Designing a nanobody against a Burkholderiales copper-binding protein

The target is a copper-binding protein from Burkholderiales, or possibly one domain of it: MRKIAITALVLASLLPAAANAQTAHAAQGIVKKLNAGAGVVTVEHGPVNSLNWPPMTMGFKVKDKALLARLKEGQKMAFEFVQEGGGYVVTKVK

The starting binder is a nanobody, numbered sequentially along its chain: QVQLVEYGGGSVQAGGYLRLSCVASGSISSFDFMGWYRQAPGKERELVASILSDGTTYYADSVKGRFTISRDNAKNTVYLQMNSLKPEDTAVYYCAALTRRDPGRFYWGQGTQVTVSS

Here is the predicted structure of the unmutated complex.
């Protein structure tokens, strides 16, 4: 009995799934509320020119726990964020 | 795409109250931010009150304790209850909203006049 081995040679073009670099947006403002348990900082920020946003008070996620622990209500904050997973995530604090 | 229409402006005497509403219509997803700005003659437009999608509210210091913002997500409507009105509250009040998209888009209403006389 001959076994017909169909070797499907899939030439996997190893295109790396380029992790698309998310566009970072620069903002600055004052920390109004800090929810350390939820990892959310509420910032009264000035304009975000890259998005044509006026001044707003918005919530931002902070995934880095060490960064979050250094933030305090009333603090001035210059930061960068990206839009990710239906929210806004801080990527840098300057 | 999205239209914001304000209702409830008018003239009142100091100590009075008004309730503004803003109805969003058009091709609507959800809003990350809904808020009220105001612009008095000769002044810059300022954020008065805002409410986020999680219900978090923020108020300018000049209105804390007197103004209350709320939203009805089923009706795509945001409200501003303005109590203990002062002549300093006289301004054009603008509804504003930020859509949840990547990136979100910011929309303005046409404004409604609030006049508070002494």
């Amino acid at each position: 009995m001959r076994k017909i081995a169909i070797t499907a040679l899939v030439l996997a073009s190893l295109l790396p799934a380029a992790a698309n670099a998310q566009t970072a947006h620069a903002a600055q403002g004052i920390v109004k509320k800090l929810n350390a348990g939820a990892g959310v900082v509420t910032v009264e920020h000035g304009p975000v020119n890259s998005l044509n946003w006026p001044p707003m008070t918005m919530g931002f996620k902070v995934k880095d726990k060490a960064l979050l622990a250094r933030l305090k209500e009333g603090q001035k904050m210059a930061f960068e964020f990206v839009q990710e997973g239906g929210g806004y995530v801080v990527t840098k604090v300057k | 795409q999205v239209q914001l229409v304000e209702y409830g402006g008018g003239s009142v005497q100091a100590g009075g109250y008004l309730r503004l509403s803003c109805v969003a219509s058009g091709s609507i997803s959800s809003f990350d931010f809904m808020g009220w700005y105001r612009q008095a003659p000769g002044k810059e437009r300022e954020l008065v009150a805002s409410i986020l999608s999680d219900g978090t509210t923020y108020y300018a210091d000049s209105v804390k304790g007197r103004f209350t913002i709320s939203r009805d997500n089923a009706k795509n409507t945001v409200y501003l209850q303005m109590n203990s009105l002062k002549p300093e509250d006289t301004a054009v009040y603008y509804c504003a909203a930020l859509t949840r998209r990547d990136p979100g888009r910011f929309y303005w209403g046409q404004g409604t006049q609030v006049t508070v006389s002494s």

All structures and outcomes here are computed predictions, and none has been confirmed by experiment.

Round 1 tries L52R/D102R, which is predicted to weaken binding. In the starting binder, L52 of CDR2 rests against the target's M58, while D102 of CDR3 only grazes the target's Q83. The variant cannot be placed reliably on the target, so its contacts are unknown. A charged arginine may be a poor neighbour for a hydrophobic methionine, but either replacement could be responsible. The starting design remains the running best.

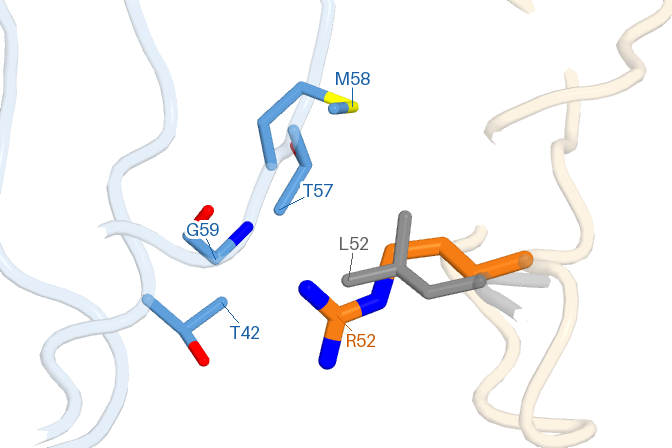
L52R is shown with target T42, T57, M58 and G59, with the old side chain gray, the new one orange and the target's residues blue. Dashes in these pictures mark polar contacts in a single prediction; the discussion ignores those that don't recur across predictions.

Round 2, F33L/Y58E, is expected to hurt and is set aside. In CDR1, leucine touches target M56 and M58 as F33 did. In CDR2, glutamate keeps the tyrosine's contact with target T57 and forms a salt bridge to target K32, but it also comes near the negative charge of target E44. Binder L47 and L52 lose their hold on target M56 and M58, respectively. Repulsion and lost hydrophobic contact may together outweigh the salt bridge.

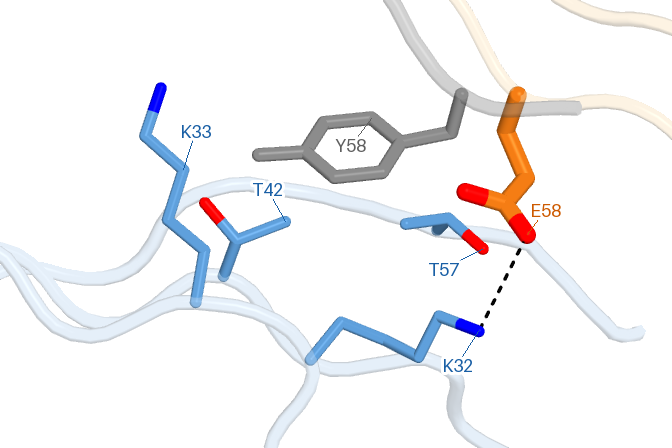
Y58E is shown with target K32, K33, T42 and T57.

Round 3 makes D32H/G104R, a predicted gain. Both original residues only skim the target. In CDR1, H32 now lies against target M58 and Y88 and hydrogen-bonds to the backbone of target G86. In CDR3, R104 reaches target L51 and Q83, and its backbone bonds to target W53. Its neighbour P103 also settles against target Q83 and Y88, with a backbone hydrogen bond to the latter. Both loops appear better seated, and both replacements enter the running best.

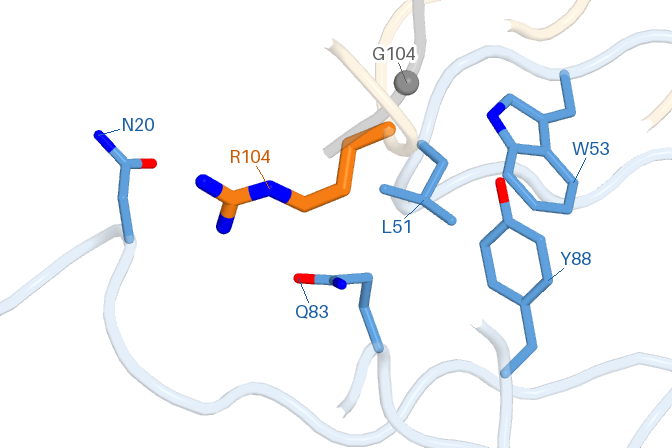
G104R is shown with target N20, L51, W53, Q83 and Y88.

In round 4, L52Y/Y58F is predicted to be very harmful. The new CDR2 rings keep the old partners, target M58 for position 52 and target T57 for position 58. The differences appear in CDR3, where P103 leaves target Y88 for L51 and W53, and binder R104 loses its backbone bond to that tryptophan. Extra bulk at position 52 may shift the binder, though the contacts do not clearly explain so large a loss. Neither replacement is kept.

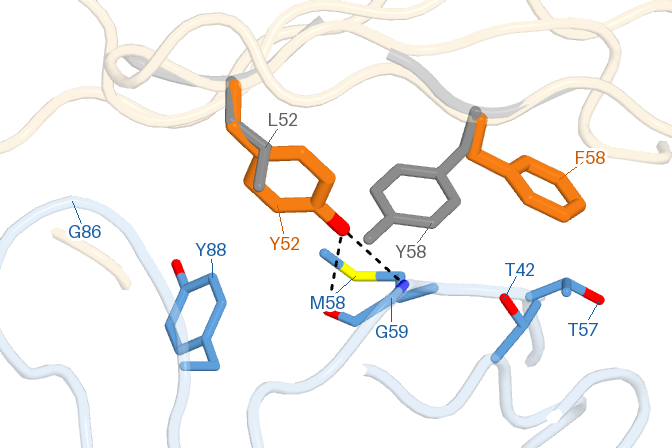
L52Y/Y58F is shown with target T57, M58, G59 and Y88, with the old binder laid onto the new pose.

Round 5 brings L52Q/R100Q, which is expected to help. Q52 preserves the leucine's contact with target M58 and adds a hydrogen bond to the backbone of target G59. In CDR3, where R100 only brushed target G86, Q100 sits against it, bonds to its backbone, and uses its own backbone to bond to target Q83. Glutamine's neutral amide plausibly suits these exposed backbone groups.

Elsewhere, binder L47 gains target T57 and binder R101 recovers a backbone bond to target Q83 that the starting design had. Binder L98 exchanges target M56 and M58 for Y88, and binder Y37 loses its packing against target P54. The pair is carried forward, with no way to divide the credit.

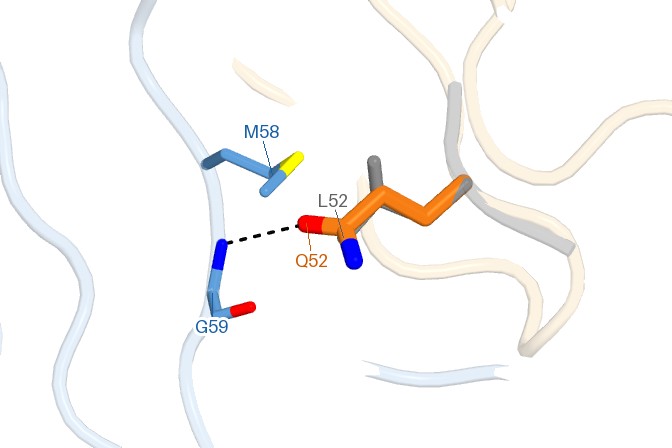
L52Q is shown with target M58 and G59, with the old binder laid onto the new pose.

With H32V/Q52F in round 6, the design is far less likely to bind, by the model. V32 still touches target Y88 and F52 still touches target M58, but neither side chain can hydrogen-bond, so the links to the target backbone at G86 and G59 vanish. In CDR3, L98 loses target Y88, Q100 its bond to target G86, and R101 its bond to target Q83. Hydrophobic contact alone seems insufficient here, and the running best stands.

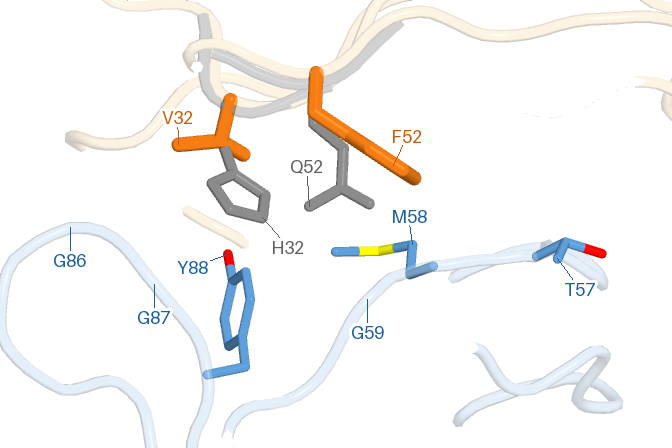
H32V/Q52F is shown with target M58, G59, G86 and Y88.

Round 7 tests L98Y/F106G, a large predicted loss. In the running best, these CDR3 residues cover a hydrophobic patch, L98 against target W53 and Y88, and F106 against target P54 and M56. The variant has no dependable bound arrangement and is dropped. Glycine removes an entire ring and tyrosine may crowd the leucine's space, so either could be the cause.

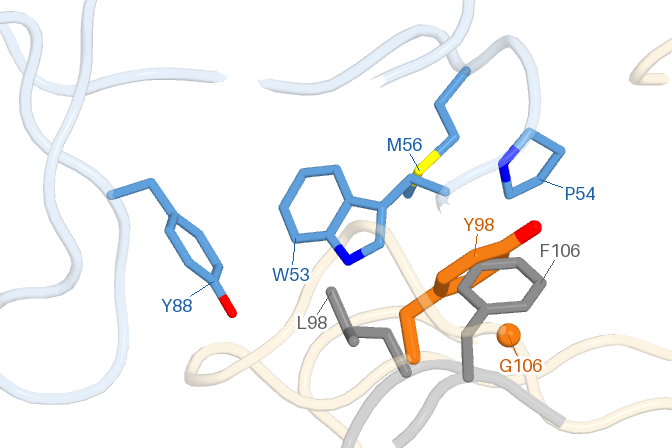
L98Y/F106G is shown with target W53, P54, M56 and Y88, with the variant laid onto the earlier design's pose.

Round 8, Y58F/R101K, is predicted to be harmful. F58 meets target T57 as the tyrosine did, and K101 in CDR3 retains the backbone bond to target Q83. The contacts therefore leave the loss unexplained. The tyrosine's hydroxyl or the arginine's guanidinium group may contribute in some subtler way, and both stay in the running best.

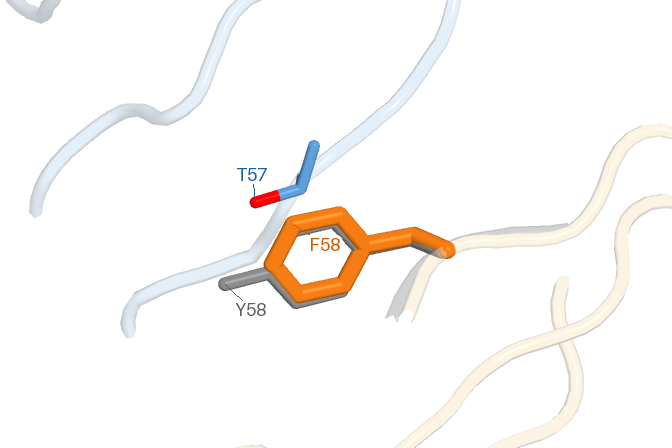
Y58F is shown with target T57, with the old binder laid onto the new pose.

Round 9 introduces S53D/T99E, which is predicted to strengthen binding. Neither S53 in CDR2 nor T99 in CDR3 had a consistent partner on the target. Afterwards D53 just brushes target G86, and E99 still has none. Direct contacts do not account for the gain, although the added negative charges might alter loop shape or longer-range electrostatics. This variant becomes the running best.

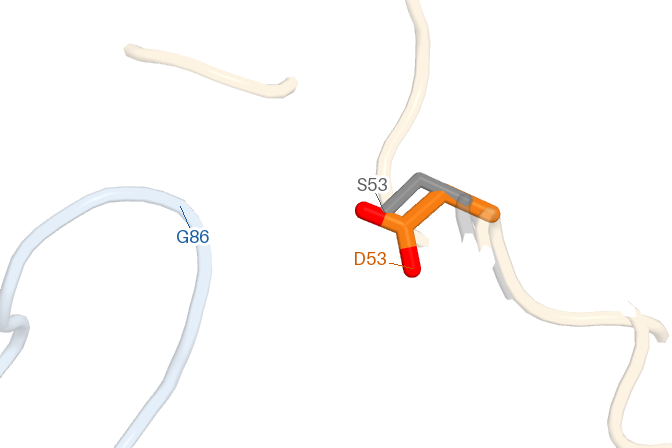
S53D is shown with target G86.

In round 10, H32V/D102E is expected to hurt badly. The binder's position becomes uncertain, and the pair is discarded. In the running best, H32 bonds to the backbone of target G86 and leans on target Y88, whereas D102 hardly reaches target Q83. Since H32V also featured in the large loss of round 6, suspicion falls on removing the histidine, though neither round isolates it.

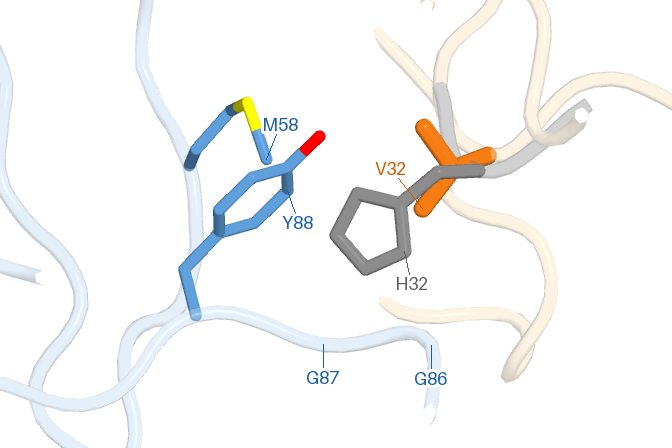
H32V is shown with target M58, G86, G87 and Y88.

Round 11 tries L98Y/F106L and is predicted to weaken binding sharply. No trustworthy complex emerges to show what becomes of the contacts with target W53, Y88, P54 and M56. Unlike the glycine of round 7, leucine keeps a hydrophobic side chain at binder position 106, yet that does not rescue the design. The shared L98Y may be at fault, or position 106 may need its ring. L98 and F106 are retained.

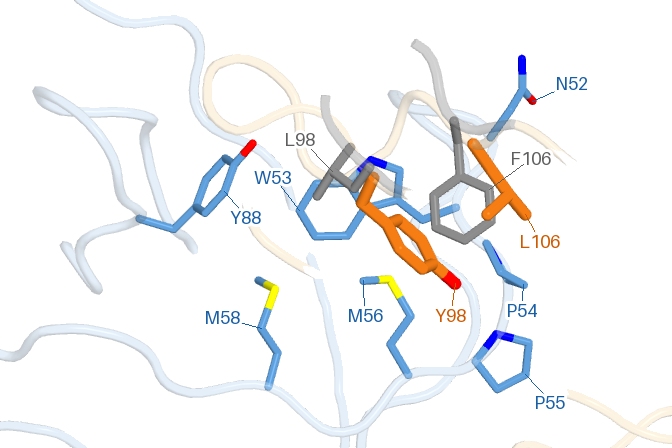
L98Y/F106L is shown with target W53, P54, M56 and Y88, with the variant laid onto the earlier design's pose.

R101T/P103F, in round 12, gives a large predicted loss. In the running best, P103 nestles among target L51, Q83 and Y88, with a backbone bond to target W53. F103 keeps no lasting contact, and T101 only skims target Q83 where R101 made a backbone bond. Binder Q52 also loses target M58, and new packing and a hydrogen bond from binder R104 to target Q83 do not compensate. Proline's rigidity may help shape CDR3 for this surface. The running best is unchanged.

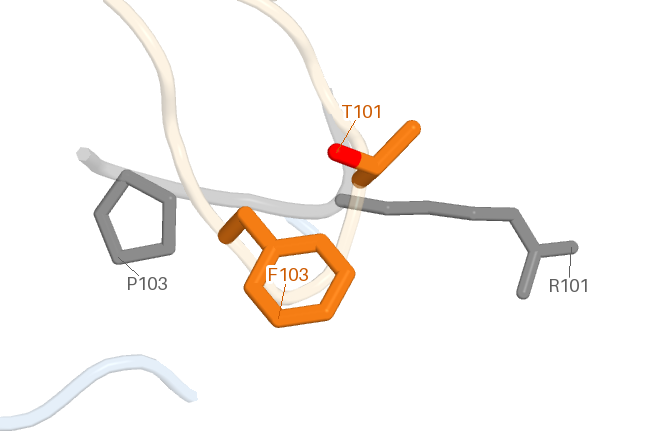
R101T/P103F is shown with the old binder laid onto the new pose and no target residue near enough to draw.

Round 13 makes F33I/S50N, which is predicted to be harmless but no improvement. I33 maintains the contact with target M56. In CDR2, N50 turns the serine's faint touch on target T57 into a hydrogen bond to its backbone, while binder L47 loses contact with that threonine. These changes may offset each other, and the pair is not adopted.

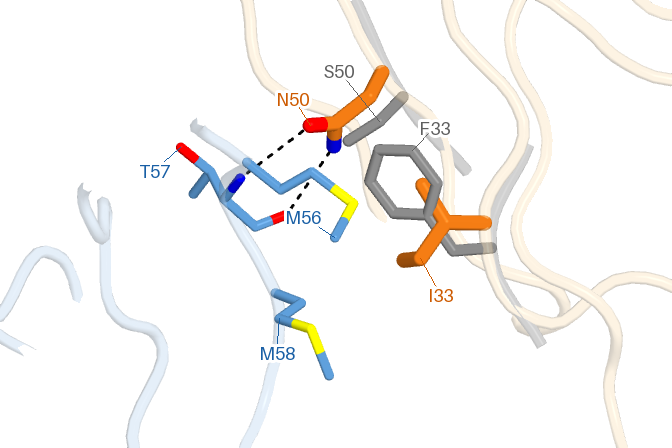
F33I/S50N is shown with target M56, T57 and M58.

Round 14, F33Y/Y58H, leaves predicted binding about the same. Y33 reaches target M58 as well as M56, H58 takes over the contact with target T57, and binder S50 gains a bond to that residue's backbone. Both positions appear to accept another ring, at least in combination, but added contacts do not guarantee a gain. The running best keeps F33 and Y58.

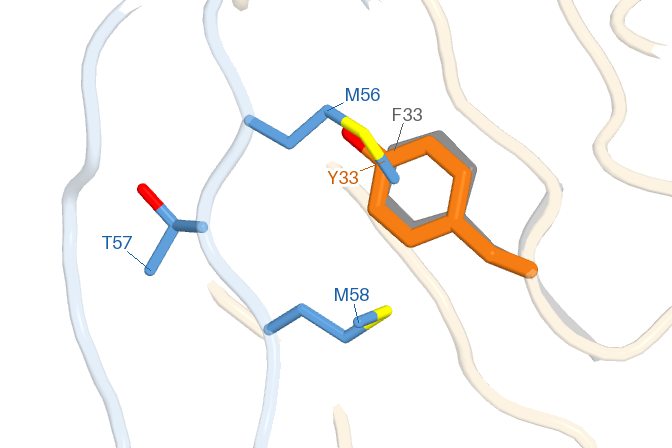
F33Y is shown with target M56, T57 and M58.

After F33G/F106Y in round 15, the nanobody is much less likely to bind, by the model. Both phenylalanines had touched target M56, with F106 also covering target P54, and the variant cannot be positioned with any certainty. Glycine may leave the methionine uncovered and loosen CDR1, or the new hydroxyl may fit poorly against the hydrophobic patch. Neither replacement goes forward.

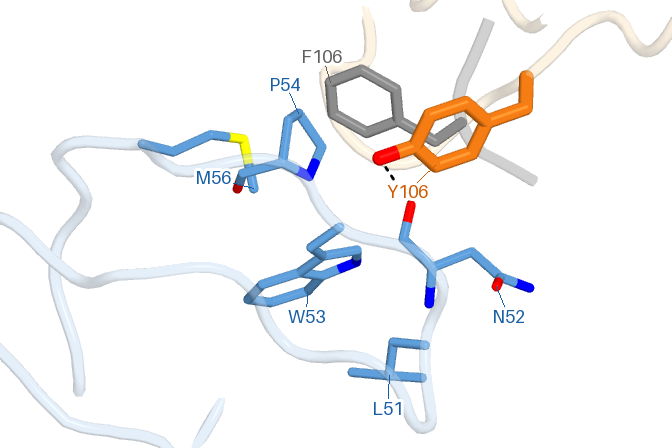
F106Y is shown with target L51, N52, W53, P54 and M56.

Round 16 tests F33L/F106M, which is predicted to be very harmful. Both side chains remain hydrophobic, yet without the rings against target M56 and P54 the binder finds no reliable placement. Because position 33 tolerated isoleucine in round 13, the loss of F106 is the likelier cause, although F33L also appeared in the predicted loss of round 2. The running best stays as it is.

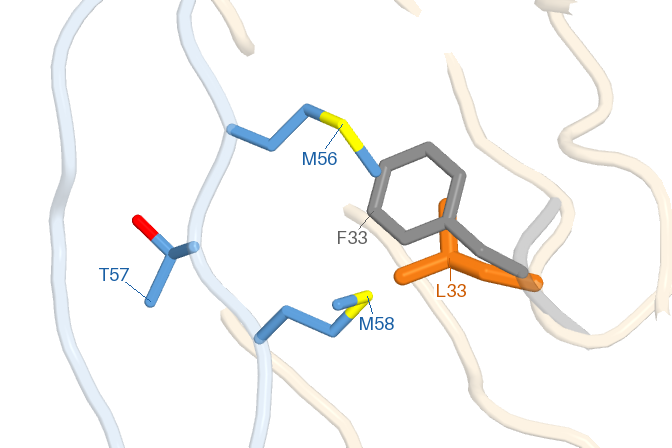
F33L is shown with target M56, T57 and M58, with the variant laid onto the earlier design's pose.

In round 17, H32L/S50N is expected to hurt and is not kept. L32 holds on to target Y88 but lacks the histidine's bond to target G86, and binder L98 loses its own contact with that tyrosine. N50 again bonds to the backbone of target T57, and binder Y58 gains a bond to target E44. Since S50N was part of a neutral pair earlier, losing H32 is the more plausible explanation.

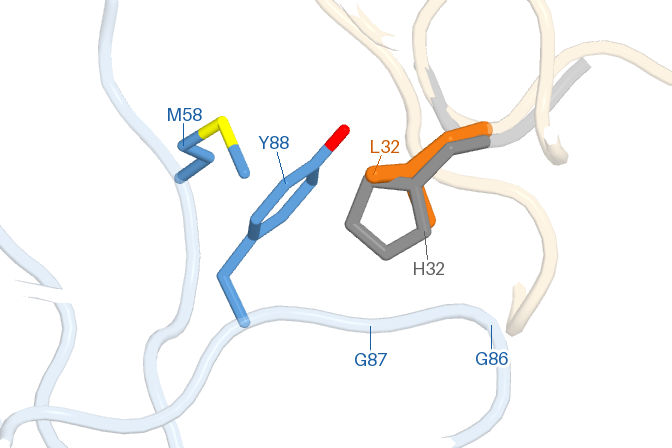
H32L is shown with target M58, G86, G87 and Y88.

The overall best is the design from round 9, carrying D32H/L52Q/S53D/T99E/R100Q/G104R. It represents a large predicted gain over the start, and its interface is modelled with confidence.

Its sequence is: QVQLVEYGGGSVQAGGYLRLSCVASGSISSFHFMGWYRQAPGKERELVASIQDDGTTYYADSVKGRFTISRDNAKNTVYLQMNSLKPEDTAVYYCAALEQRDPRRFYWGQGTQVTVSS

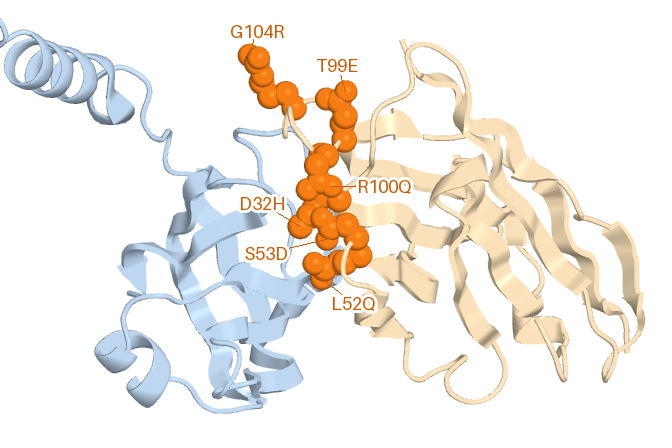
The whole final complex is shown with the target pale blue, the binder pale orange and the side chains that differ from the start as orange spheres.

The predictions favor a binder that covers the target's largely hydrophobic stretch from W53 to M58. Binder F33, L47 and F106 meet target M56, binder F106 and W108 meet target P54, and binder L98 spans target W53 and Y88. Binder L47 and Y58 lie against target T57, and the framework's Y37 bonds to the backbone of target P55. In CDR3, proline is favored at position 103, against target L51, Q83 and Y88.

Around this patch, the predictions favor polar side chains that bond to the target's backbone: histidine at binder position 32 and glutamine at 100 for target G86, and glutamine at 52 for target G59. The CDR3 backbone adds bonds to target Q83 and W53. Binder D53, E99 and R104 arrived with predicted gains but have no clear contact role in the final interface.

Binder position 33 has some latitude, accepting isoleucine or tyrosine in the pairs tried. The predictions argue against hydrophobic residues in place of H32, aromatic residues or arginine at 52, glutamate or phenylalanine at 58, tyrosine at 98, and giving up P103 or F106. Every replacement was tried alongside another, so these preferences are inferences, firmest where different pairs point the same way.